The starting design was an antibody Fv modelled against the ribosomal silencing factor RsfS from Alphaproteobacteria.

Starting VH and VL: VH: QVQLQQSGAEVKKPGSSVKVSCKASGGGLSNLIISWVRQAPGQGLEWMGGIIRIYGYANYAQKFQGRVTITADESTSTAYMELSSLRSEDTAVYYCAQLDLKYFPLDYWGKGTLVTVSS VL: SYVLTQPPSASGTPGQRVAISCSGSNSNIGSNGAHWYQQLPGAAPKLLIYSNNKRPSGVPDRFSGSNSGTSASLAISRLQSEDEADYYCAALDDSLRAFVFGGGTKVTVL

Target sequence: MKNQNKIRELGNKERAIDIKDLVLSCLDRDKAEDVTLIDLEGKADFAHFMVVASGRSTRHVNSLAEKILADIKNEGFGGVGVEGMKEGNWVLIDALDVVIHIFIPEVRENYNIEKMWNFTLPVERTEA

Predicted starting complex, target first:
């Protein structure tokens, strides 16, 4: 019996919430801009949450990424990958339960990251 | 600049499997999502499925569910499409293509891999 | 059969305008817009129009796209002999969670 998505083992939703809150706190502390949280429940199963944020410059994007990686490591969450830090235009942090995309704003306008799962459905925003 | 380099042509017998590779280079993270599309001789284009290669997350067209497996190897930046239980109707050119992440066309394509299924 | 519906063929003489229709639904073209591909004989498909009416760099302005509701159209003005090719419409489909194509339209330059 093969499952093509079985290469990832996610924690429970409570663990994912802890990681997500850590990431959001780090982004707020270090003044990331335009932070968007996407709950992936019912949309995709590679992670529980996706966080999308902007930094003011490539240096700021890399600094945000470095601090998130350090905070995740200090809290004992393992299994973290990172891509894109050499250029700093778009950095992806794969923390399994939570995936994080950090952009400079000009590059962010070139992508609809919130929709890239399922290929067919935008992430709906909550209206009160 | 994104480049998608596919493996060479293959001749297969009915009942066997084929695994086609697609190595992505250039473009950084812009080649995050790779799709597979096939075209039988004289026929139209058929989307088979796609993968978010860093996460190994694959989605398949219903027609191919159960026969196709799409995987990725991040150490080599290569996506793979494996089609099992081959029949003569599976004779086709198999393309990989990048899905654009803003408007979601398949904007860059490999050159295609001919798979011929004959006894 | 194909999710998106195109005529199987279209033709014109050099200098004329040829238009190709593509009929879809709210779950594909209506929600996500249409894309168009040109396939020359023996070649991989090439993106010609995306998101209904946007042209990639290098595509001549005699190629234009439009949409109305759940349908899309590709127009080729000032038809040239090198425009003889197959043309496919395509879209993401929200309901199928898939990328879908039309059956293709063979354009013949007479």
């Amino acid at each position: 019996m093969k499952n093509q998505n079985k290469i990832r083992e996610l924690g429970n939703k409570e663990r994912a919430i802890d990681i997500k809150d850590l990431v959001l706190s780090c982004l707020d502390r270090d003044k990331a801009e335009d932070v968007t949280l996407i709950d992936l429940e019912g949309k995709a199963d590679f992670a529980h949450f996706m966080v999308v944020a902007s930094g003011r410059s490539t240096r700021h994007v890399n600094s945000l990424a470095e601090k998130i990686l350090a905070d995740i490591k200090n809290e004992g969450f393992g299994g973290v990958g990172v891509e894109g830090m050499k250029e700093g235009n778009w950095v992806l942090i794969d923390a399994l339960d939570v995936v994080i995309h950090i952009f400079i704003p000009e590059v962010r306008e070139n992508y609809n990251i919130e929709k890239m799962w399922n290929f067919t459905l935008p992430v709906e925003r909550t209206e009160a | 600049q994104v480049q998608l380099q596919q493996s060479g042509a293959e001749v297969k017998k009915p009942g066997s499997s084929v695994k086609v590779s697609c190595k992505a280079s250039g473009g950084g993270l812009s080649n995050l999502i790779i799709s597979w599309v096939r075209q039988a001789p004289g026929q139209g284009l058929e989307w088979m499925g796609g993968i978010i290669r860093i996460y190994g997350y694959a989605n398949y067209a219903q027609k191919f569910q159960g026969r196709v497996t799409i995987t990725a190897d991040e150490s080599t930046s290569t996506a793979y499409m494996e089609l099992s239980s081959l029949r003569s109707e599976d004779t086709a050119v198999y393309y990989c293509a990048q899905l654009d992440l803003k408007y979601f066309p398949l904007d860059y394509w490999g050159k295609g891999t001919l798979v011929t299924v004959s006894s | 059969s194909y999710v998106l519906t195109q005529p199987p063929s279209a033709s014109g003489t050099p200098g004329q305008r040829v238009a190709i229709s593509c009929s879809g639904s709210n779950s594909n073209i209506g929600s996500n817009g249409a894309h168009w591909y040109q396939q020359l004989p023996g070649a991989a498909p090439k993106l010609l129009i995306y998101s209904n009416n946007k042209r990639p760099s290098g595509v001549p302005d005699r190629f234009s796209g439009s949409n109305s509701g759940t349908s899309a159209s590709l127009a080729i003005s000032r038809l040239q002999s090198e425009d003889e090719a197959d043309y496919y419409c395509a879209a993401l489909d929200d309901s199928l969670r898939a990328f879908v194509f039309g059956g293709g339209t063979k354009v013949t330059v007479l």

Residues are numbered sequentially along each chain, and those without a VH or VL label belong to the target. All structures and outcomes here came from computer prediction, and none was confirmed by experiment.

VH made most of the interface. In CDR-H1, VH Leu29 and VH Leu32 rested against Trp90, while CDR-H2 covered a largely hydrophobic patch around Phe46, Leu92 and Val99. CDR-H3 ran along the stretch from Glu109 to Lys115. VL added contacts with Lys115, Asn118 and Phe119.

## Step 1: VH Leu29 and Leu101

Tyrosine in place of both VH Leu29 and VH Leu101 made predicted affinity far lower. Both leucines had lain against Trp90, and VH Leu101 had also met Tyr111 and formed a backbone hydrogen bond with Asn112. The variant could not be placed reliably, so crowding by the larger rings is only a guess.

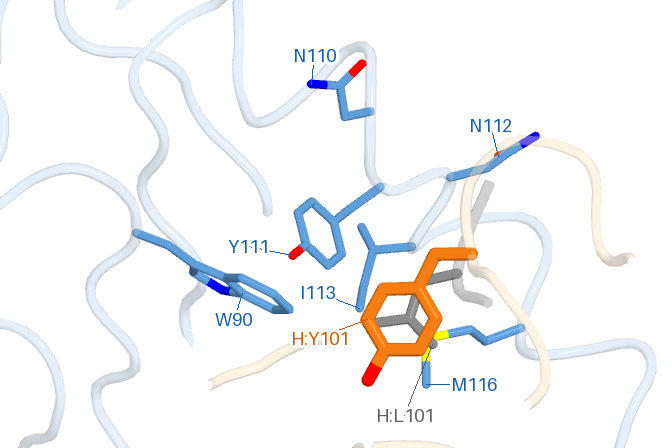
Tyrosine in place of VH Leu101 near Trp90, Tyr111 and Asn112, with the old side chain gray, the new one orange and target residues blue. Throughout, dashed lines are the polar contacts of just the one model drawn; the text counts only contacts that most of the models share.

## Step 2: VH Tyr55 and VL Asp94

With lysine in place of VH Tyr55 and asparagine in place of VL Asp94, predicted affinity was lower. The lysine formed a salt bridge with the target's Asp94, but gave up the tyrosine's contacts with Leu92 and Val99 and sat near the positive Arg8. The bridge probably could not repay those costs. VL position 94 stayed marginal.

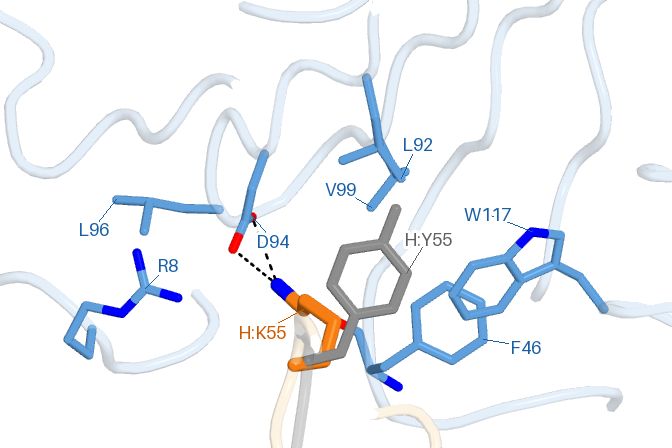
Lysine in place of VH Tyr55, with Arg8, Phe46, Leu92, Asp94 and Val99.

## Step 3: VH Tyr57 and VL Arg97

Phenylalanine in place of VH Tyr57 and glutamine in place of VL Arg97 left predicted affinity about the same. The ring kept Ala44 and Phe46 but exchanged Asp45 for Thr120 and Leu121, while the glutamine lost the arginine's hydrogen bond to Asn118. Gains and losses may have balanced.

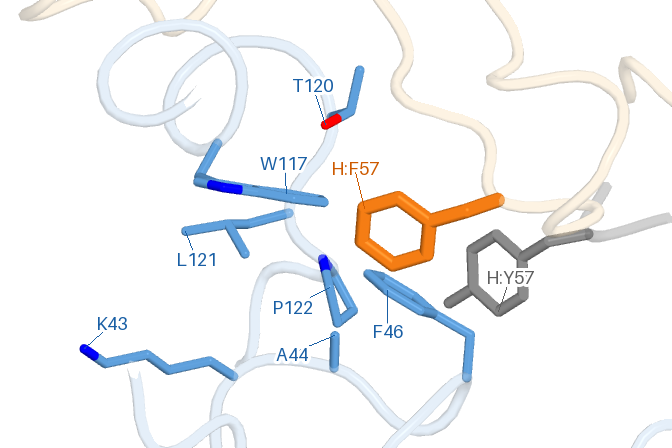
Phenylalanine in place of VH Tyr57, with Ala44, Phe46, Thr120 and Leu121.

## Step 4: VH Leu29 and Lys102

Predicted affinity was lower with isoleucine in place of VH Leu29 and arginine in place of VH Lys102. The leucine had touched Trp90, and the lysine had hydrogen-bonded to the backbone of Glu109. Both mutations changed shape while keeping chemical character, but no dependable structure emerged to show which mattered.

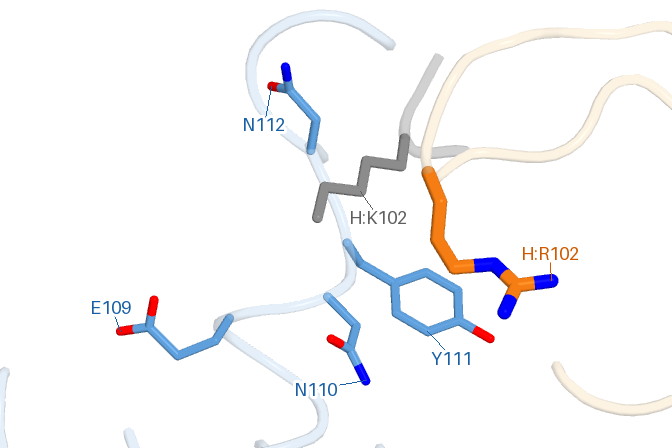
Arginine in place of VH Lys102, with Glu109, Asn110, Tyr111 and Asn112.

## Step 5: VL Asp93 and Arg97

Asparagine in place of VL Asp93, with glutamine in place of VL Arg97, barely changed predicted affinity. VL position 93 made no lasting contact either way, and the glutamine met Val123 instead of Asn118. As in step 3, the hydrogen bond to Asn118 appeared dispensable.

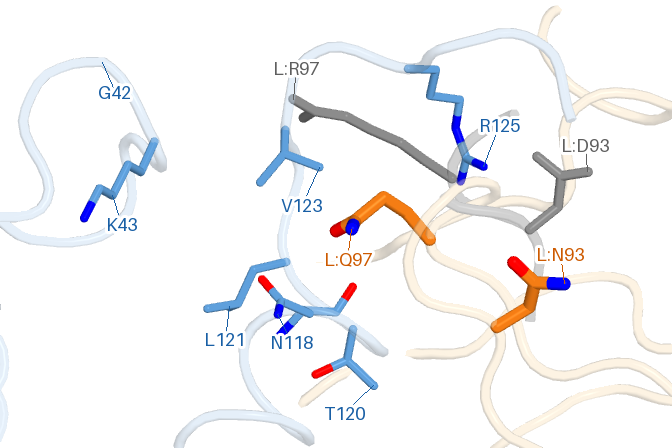
Asparagine in place of VL Asp93 and glutamine in place of VL Arg97, with Asn118, Leu121 and Val123.

## Step 6: VH Tyr55 and Ala58

Phenylalanine in place of VH Tyr55 and histidine in place of VH Ala58 gave a far lower predicted affinity. The tyrosine had sat among Phe46, Leu92, Asp94 and Val99, whereas the alanine had no stable contact. With the new complex too uncertain to read, the missing hydroxyl and the added histidine could not be judged separately.

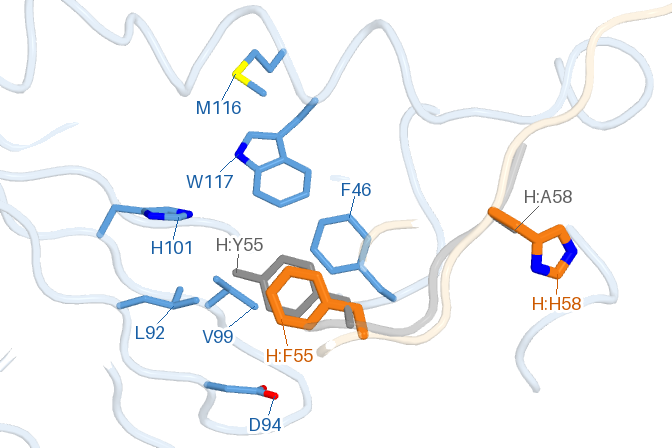
Phenylalanine in place of VH Tyr55 and histidine in place of VH Ala58, with Phe46, Leu92, Asp94 and Val99.

## Step 7: VH Leu29 and VL Ala98

Predicted affinity held roughly steady with phenylalanine in place of VH Leu29 and glycine in place of VL Ala98. The ring lay against Trp90 as the leucine had, suggesting room for an aromatic residue, and the glycine only grazed Asn118. VH Lys102 lost its bond to Glu109 without an evident net cost.

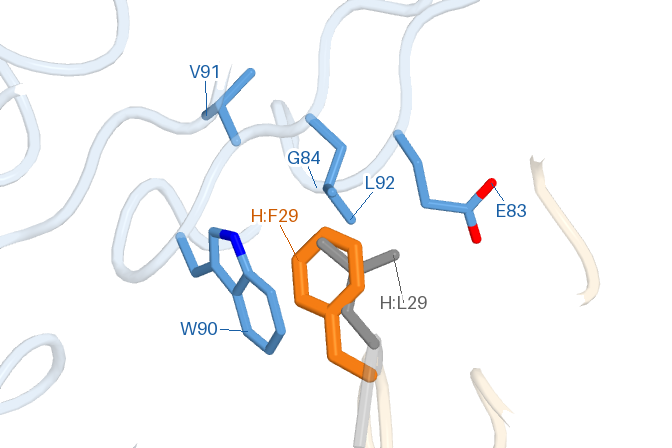
Phenylalanine in place of VH Leu29, with Glu83, Trp90 and Leu92.

## Step 8: VH Phe104 and VL Asp94

Valine in place of VH Phe104 and glycine in place of VL Asp94 led to lower predicted affinity. The phenylalanine had reached Asn112 and Lys115, but valine, presumably too short, held neither. The aspartate's faint touch on Lys115 also vanished, and the Fv moved, parting VH Ile33 from Phe119.

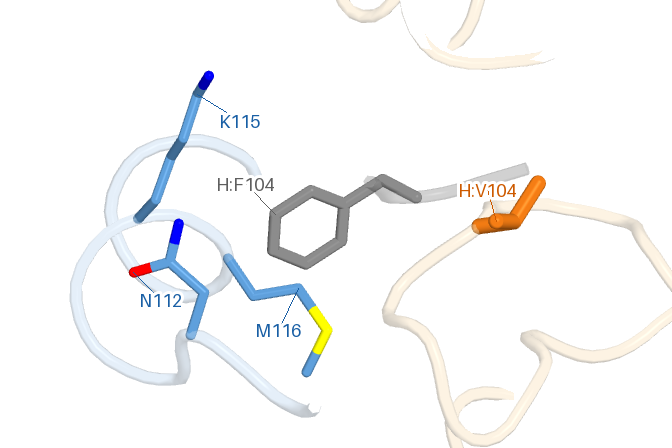
Valine in place of VH Phe104, with Asn112, Lys115 and Met116.

## Step 9: VH Gly50 and VL Asp93

With alanine in place of VH Gly50 and threonine in place of VL Asp93, predicted affinity was higher, and this became the best design so far. Neither position held the target before or after, so the effect was probably indirect, perhaps through loop shape. As the Fv resettled, VH Ile52 reached Phe46, and VH Leu99 and VL Leu92 met Met116. VH Leu32 left Met116, and VH Ile33 and VH Leu99 left Phe119. Both mutations were carried forward.

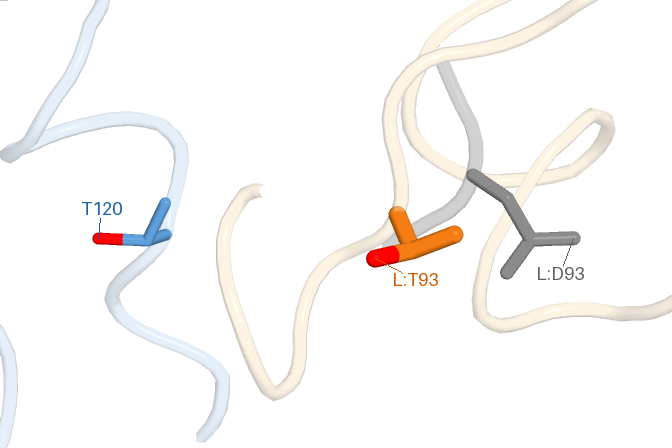
Threonine in place of VL Asp93, with Thr120.

## Step 10: VH Tyr55 and VL Arg97

Histidine in place of VH Tyr55 and isoleucine in place of VL Arg97 sent predicted affinity far lower. In the best design so far, the tyrosine hydrogen-bonded to His101 beside its hydrophobic contacts, and the arginine to the backbone of Met116. Isoleucine cannot make that side-chain bond, and histidine is less hydrophobic than tyrosine, but the model offered no trustworthy arrangement to confirm either explanation.

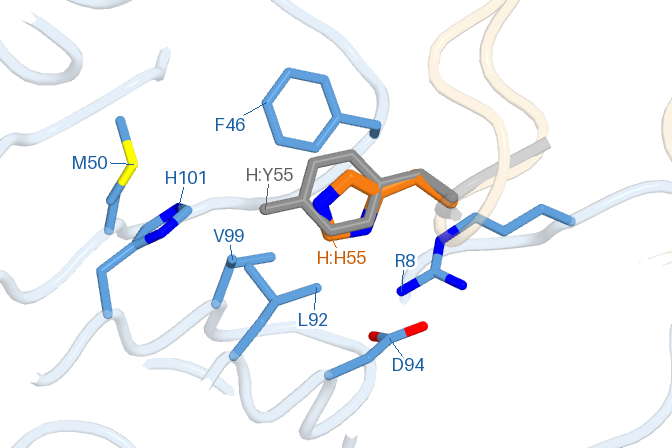
Histidine in place of VH Tyr55, with Arg8, Phe46, Leu92, Val99 and His101.

## Step 11: VH Tyr55 and Gly56

Leucine in place of VH Tyr55 and asparagine in place of VH Gly56 made predicted affinity far higher. The leucine kept a backbone hydrogen bond to Arg8 and contacts with Phe46 and Val99, gaining Asp94 while giving up Leu92 and His101. Nearby, VH Leu32 took over Leu92, VH Ile33 reached Trp117 and VH Tyr57 met Arg8. A compact hydrophobic side chain may have let the loops seat better, though the asparagine, despite making no lasting contact, could have reshaped CDR-H2. Both mutations joined the best design so far.

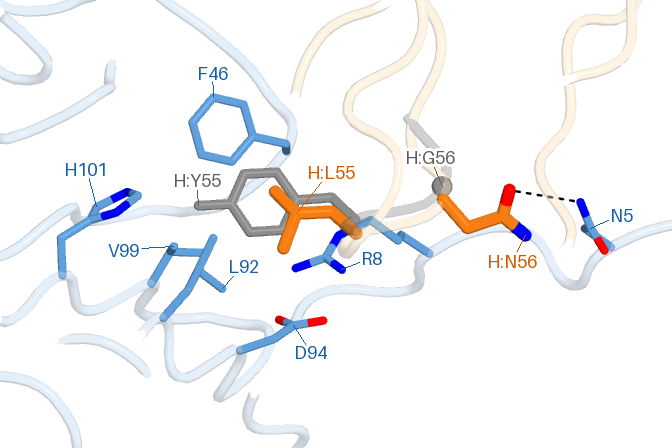
Leucine in place of VH Tyr55 and asparagine in place of VH Gly56, with Arg8, Phe46, Asp94 and Val99.

## Step 12: VH Phe104 and VL Ser95

Predicted affinity was lower with leucine in place of VH Phe104 and glycine in place of VL Ser95. The ring had covered Lys115 and Met116, whereas leucine only brushed Met116. The glycine's backbone gained hydrogen bonds to Met116 and Trp117, but VH Lys102 lost hold of Glu109 and Tyr111. Together with step 8, this suggested a need for the large ring.

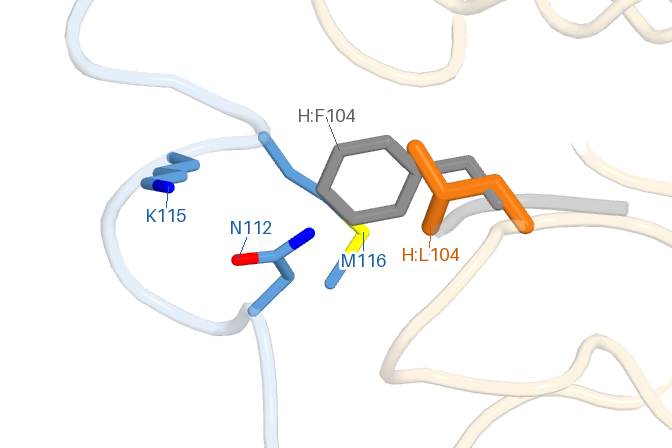
Leucine in place of VH Phe104, with Asn112, Lys115 and Met116.

## Step 13: VL Asn26 and Ser95

Serine in place of VL Asn26 and threonine in place of VL Ser95 made little difference to predicted affinity. Neither position engaged the target steadily before or after, which likely explains why these small polar exchanges were tolerated.

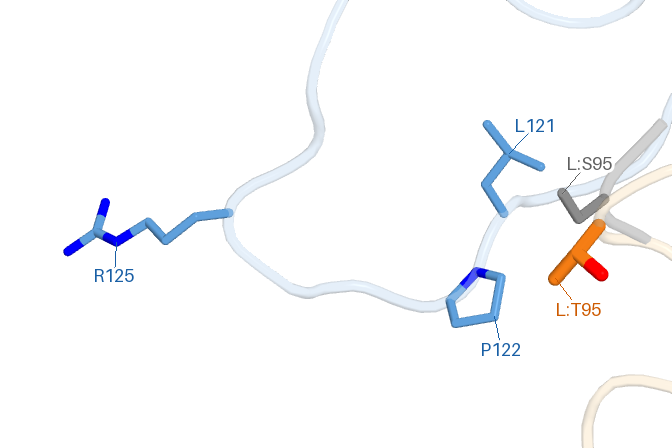
Threonine in place of VL Ser95, with Leu121, Pro122 and Arg125.

## Step 14: VH Lys102 and VL Arg97

Valine in place of VH Lys102 and phenylalanine in place of VL Arg97 left predicted affinity far lower. The valine kept Asn110 and Tyr111, and its backbone bonded to Asn112, but the bond to Glu109 disappeared. The phenylalanine lay against Met116 and Trp117 without the arginine's hydrogen bond. Losing both long, positive donors plausibly outweighed the new packing.

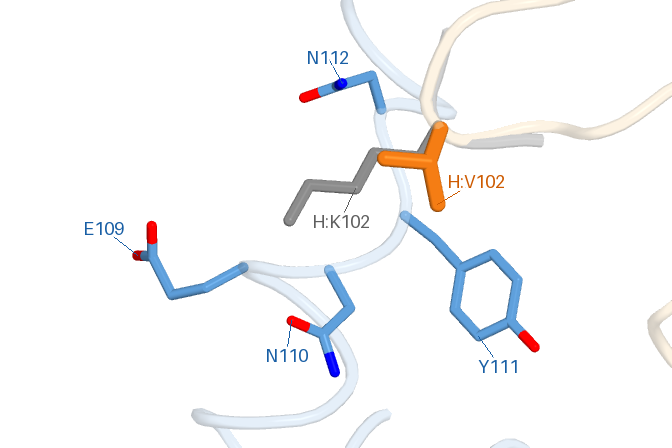
Valine in place of VH Lys102, with Glu109, Asn110, Tyr111 and Asn112.

## What the target wants

The best design overall came from step 11, with a confidently modelled interface and far higher predicted affinity than the start. It carried VH Ala50, VH Leu55, VH Asn56 and VL Thr93.

Final VH and VL: VH: QVQLQQSGAEVKKPGSSVKVSCKASGGGLSNLIISWVRQAPGQGLEWMGAIIRILNYANYAQKFQGRVTITADESTSTAYMELSSLRSEDTAVYYCAQLDLKYFPLDYWGKGTLVTVSS VL: SYVLTQPPSASGTPGQRVAISCSGSNSNIGSNGAHWYQQLPGAAPKLLIYSNNKRPSGVPDRFSGSNSGTSASLAISRLQSEDEADYYCAALTDSLRAFVFGGGTKVTVL

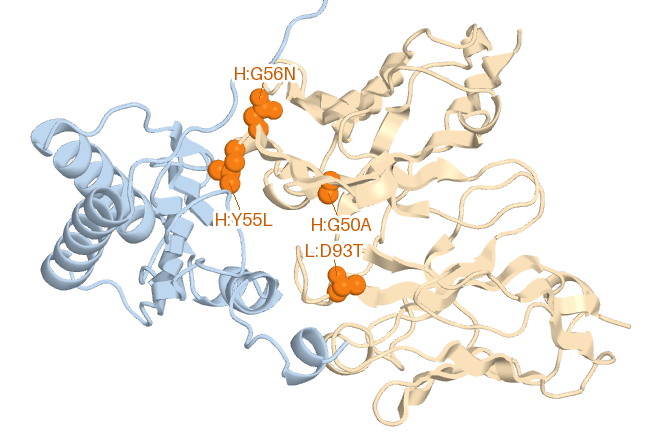
The whole final complex, with the target pale blue, the binder pale orange and side chains that differ from the start as orange spheres.

Because mutations came in pairs, preferences at single positions remain inferences. The predictions favor hydrophobic cover for Phe46, Leu92, Val99 and Trp117, supplied by VH Leu32, Ile33, Ile52, Ile54 and Leu55, with VH Tyr57 hydrogen-bonding to Asp45. At VH position 55 they favor leucine, with asparagine next to it, over the lysine, histidine and phenylalanine variants.

Against Trp90, they favor leucine or phenylalanine at VH position 29 and keeping VH Leu101, whose backbone pairs with Asn112. Lys115 and Met116 appear to want the large ring of VH Phe104, while VH Lys102 and VL Arg97 supply long hydrogen-bond donors for the backbones of Glu109 and Met116. The predictions argue against a positive charge beside Arg8, a smaller side chain at VH position 104, and hydrophobic replacements for those donors.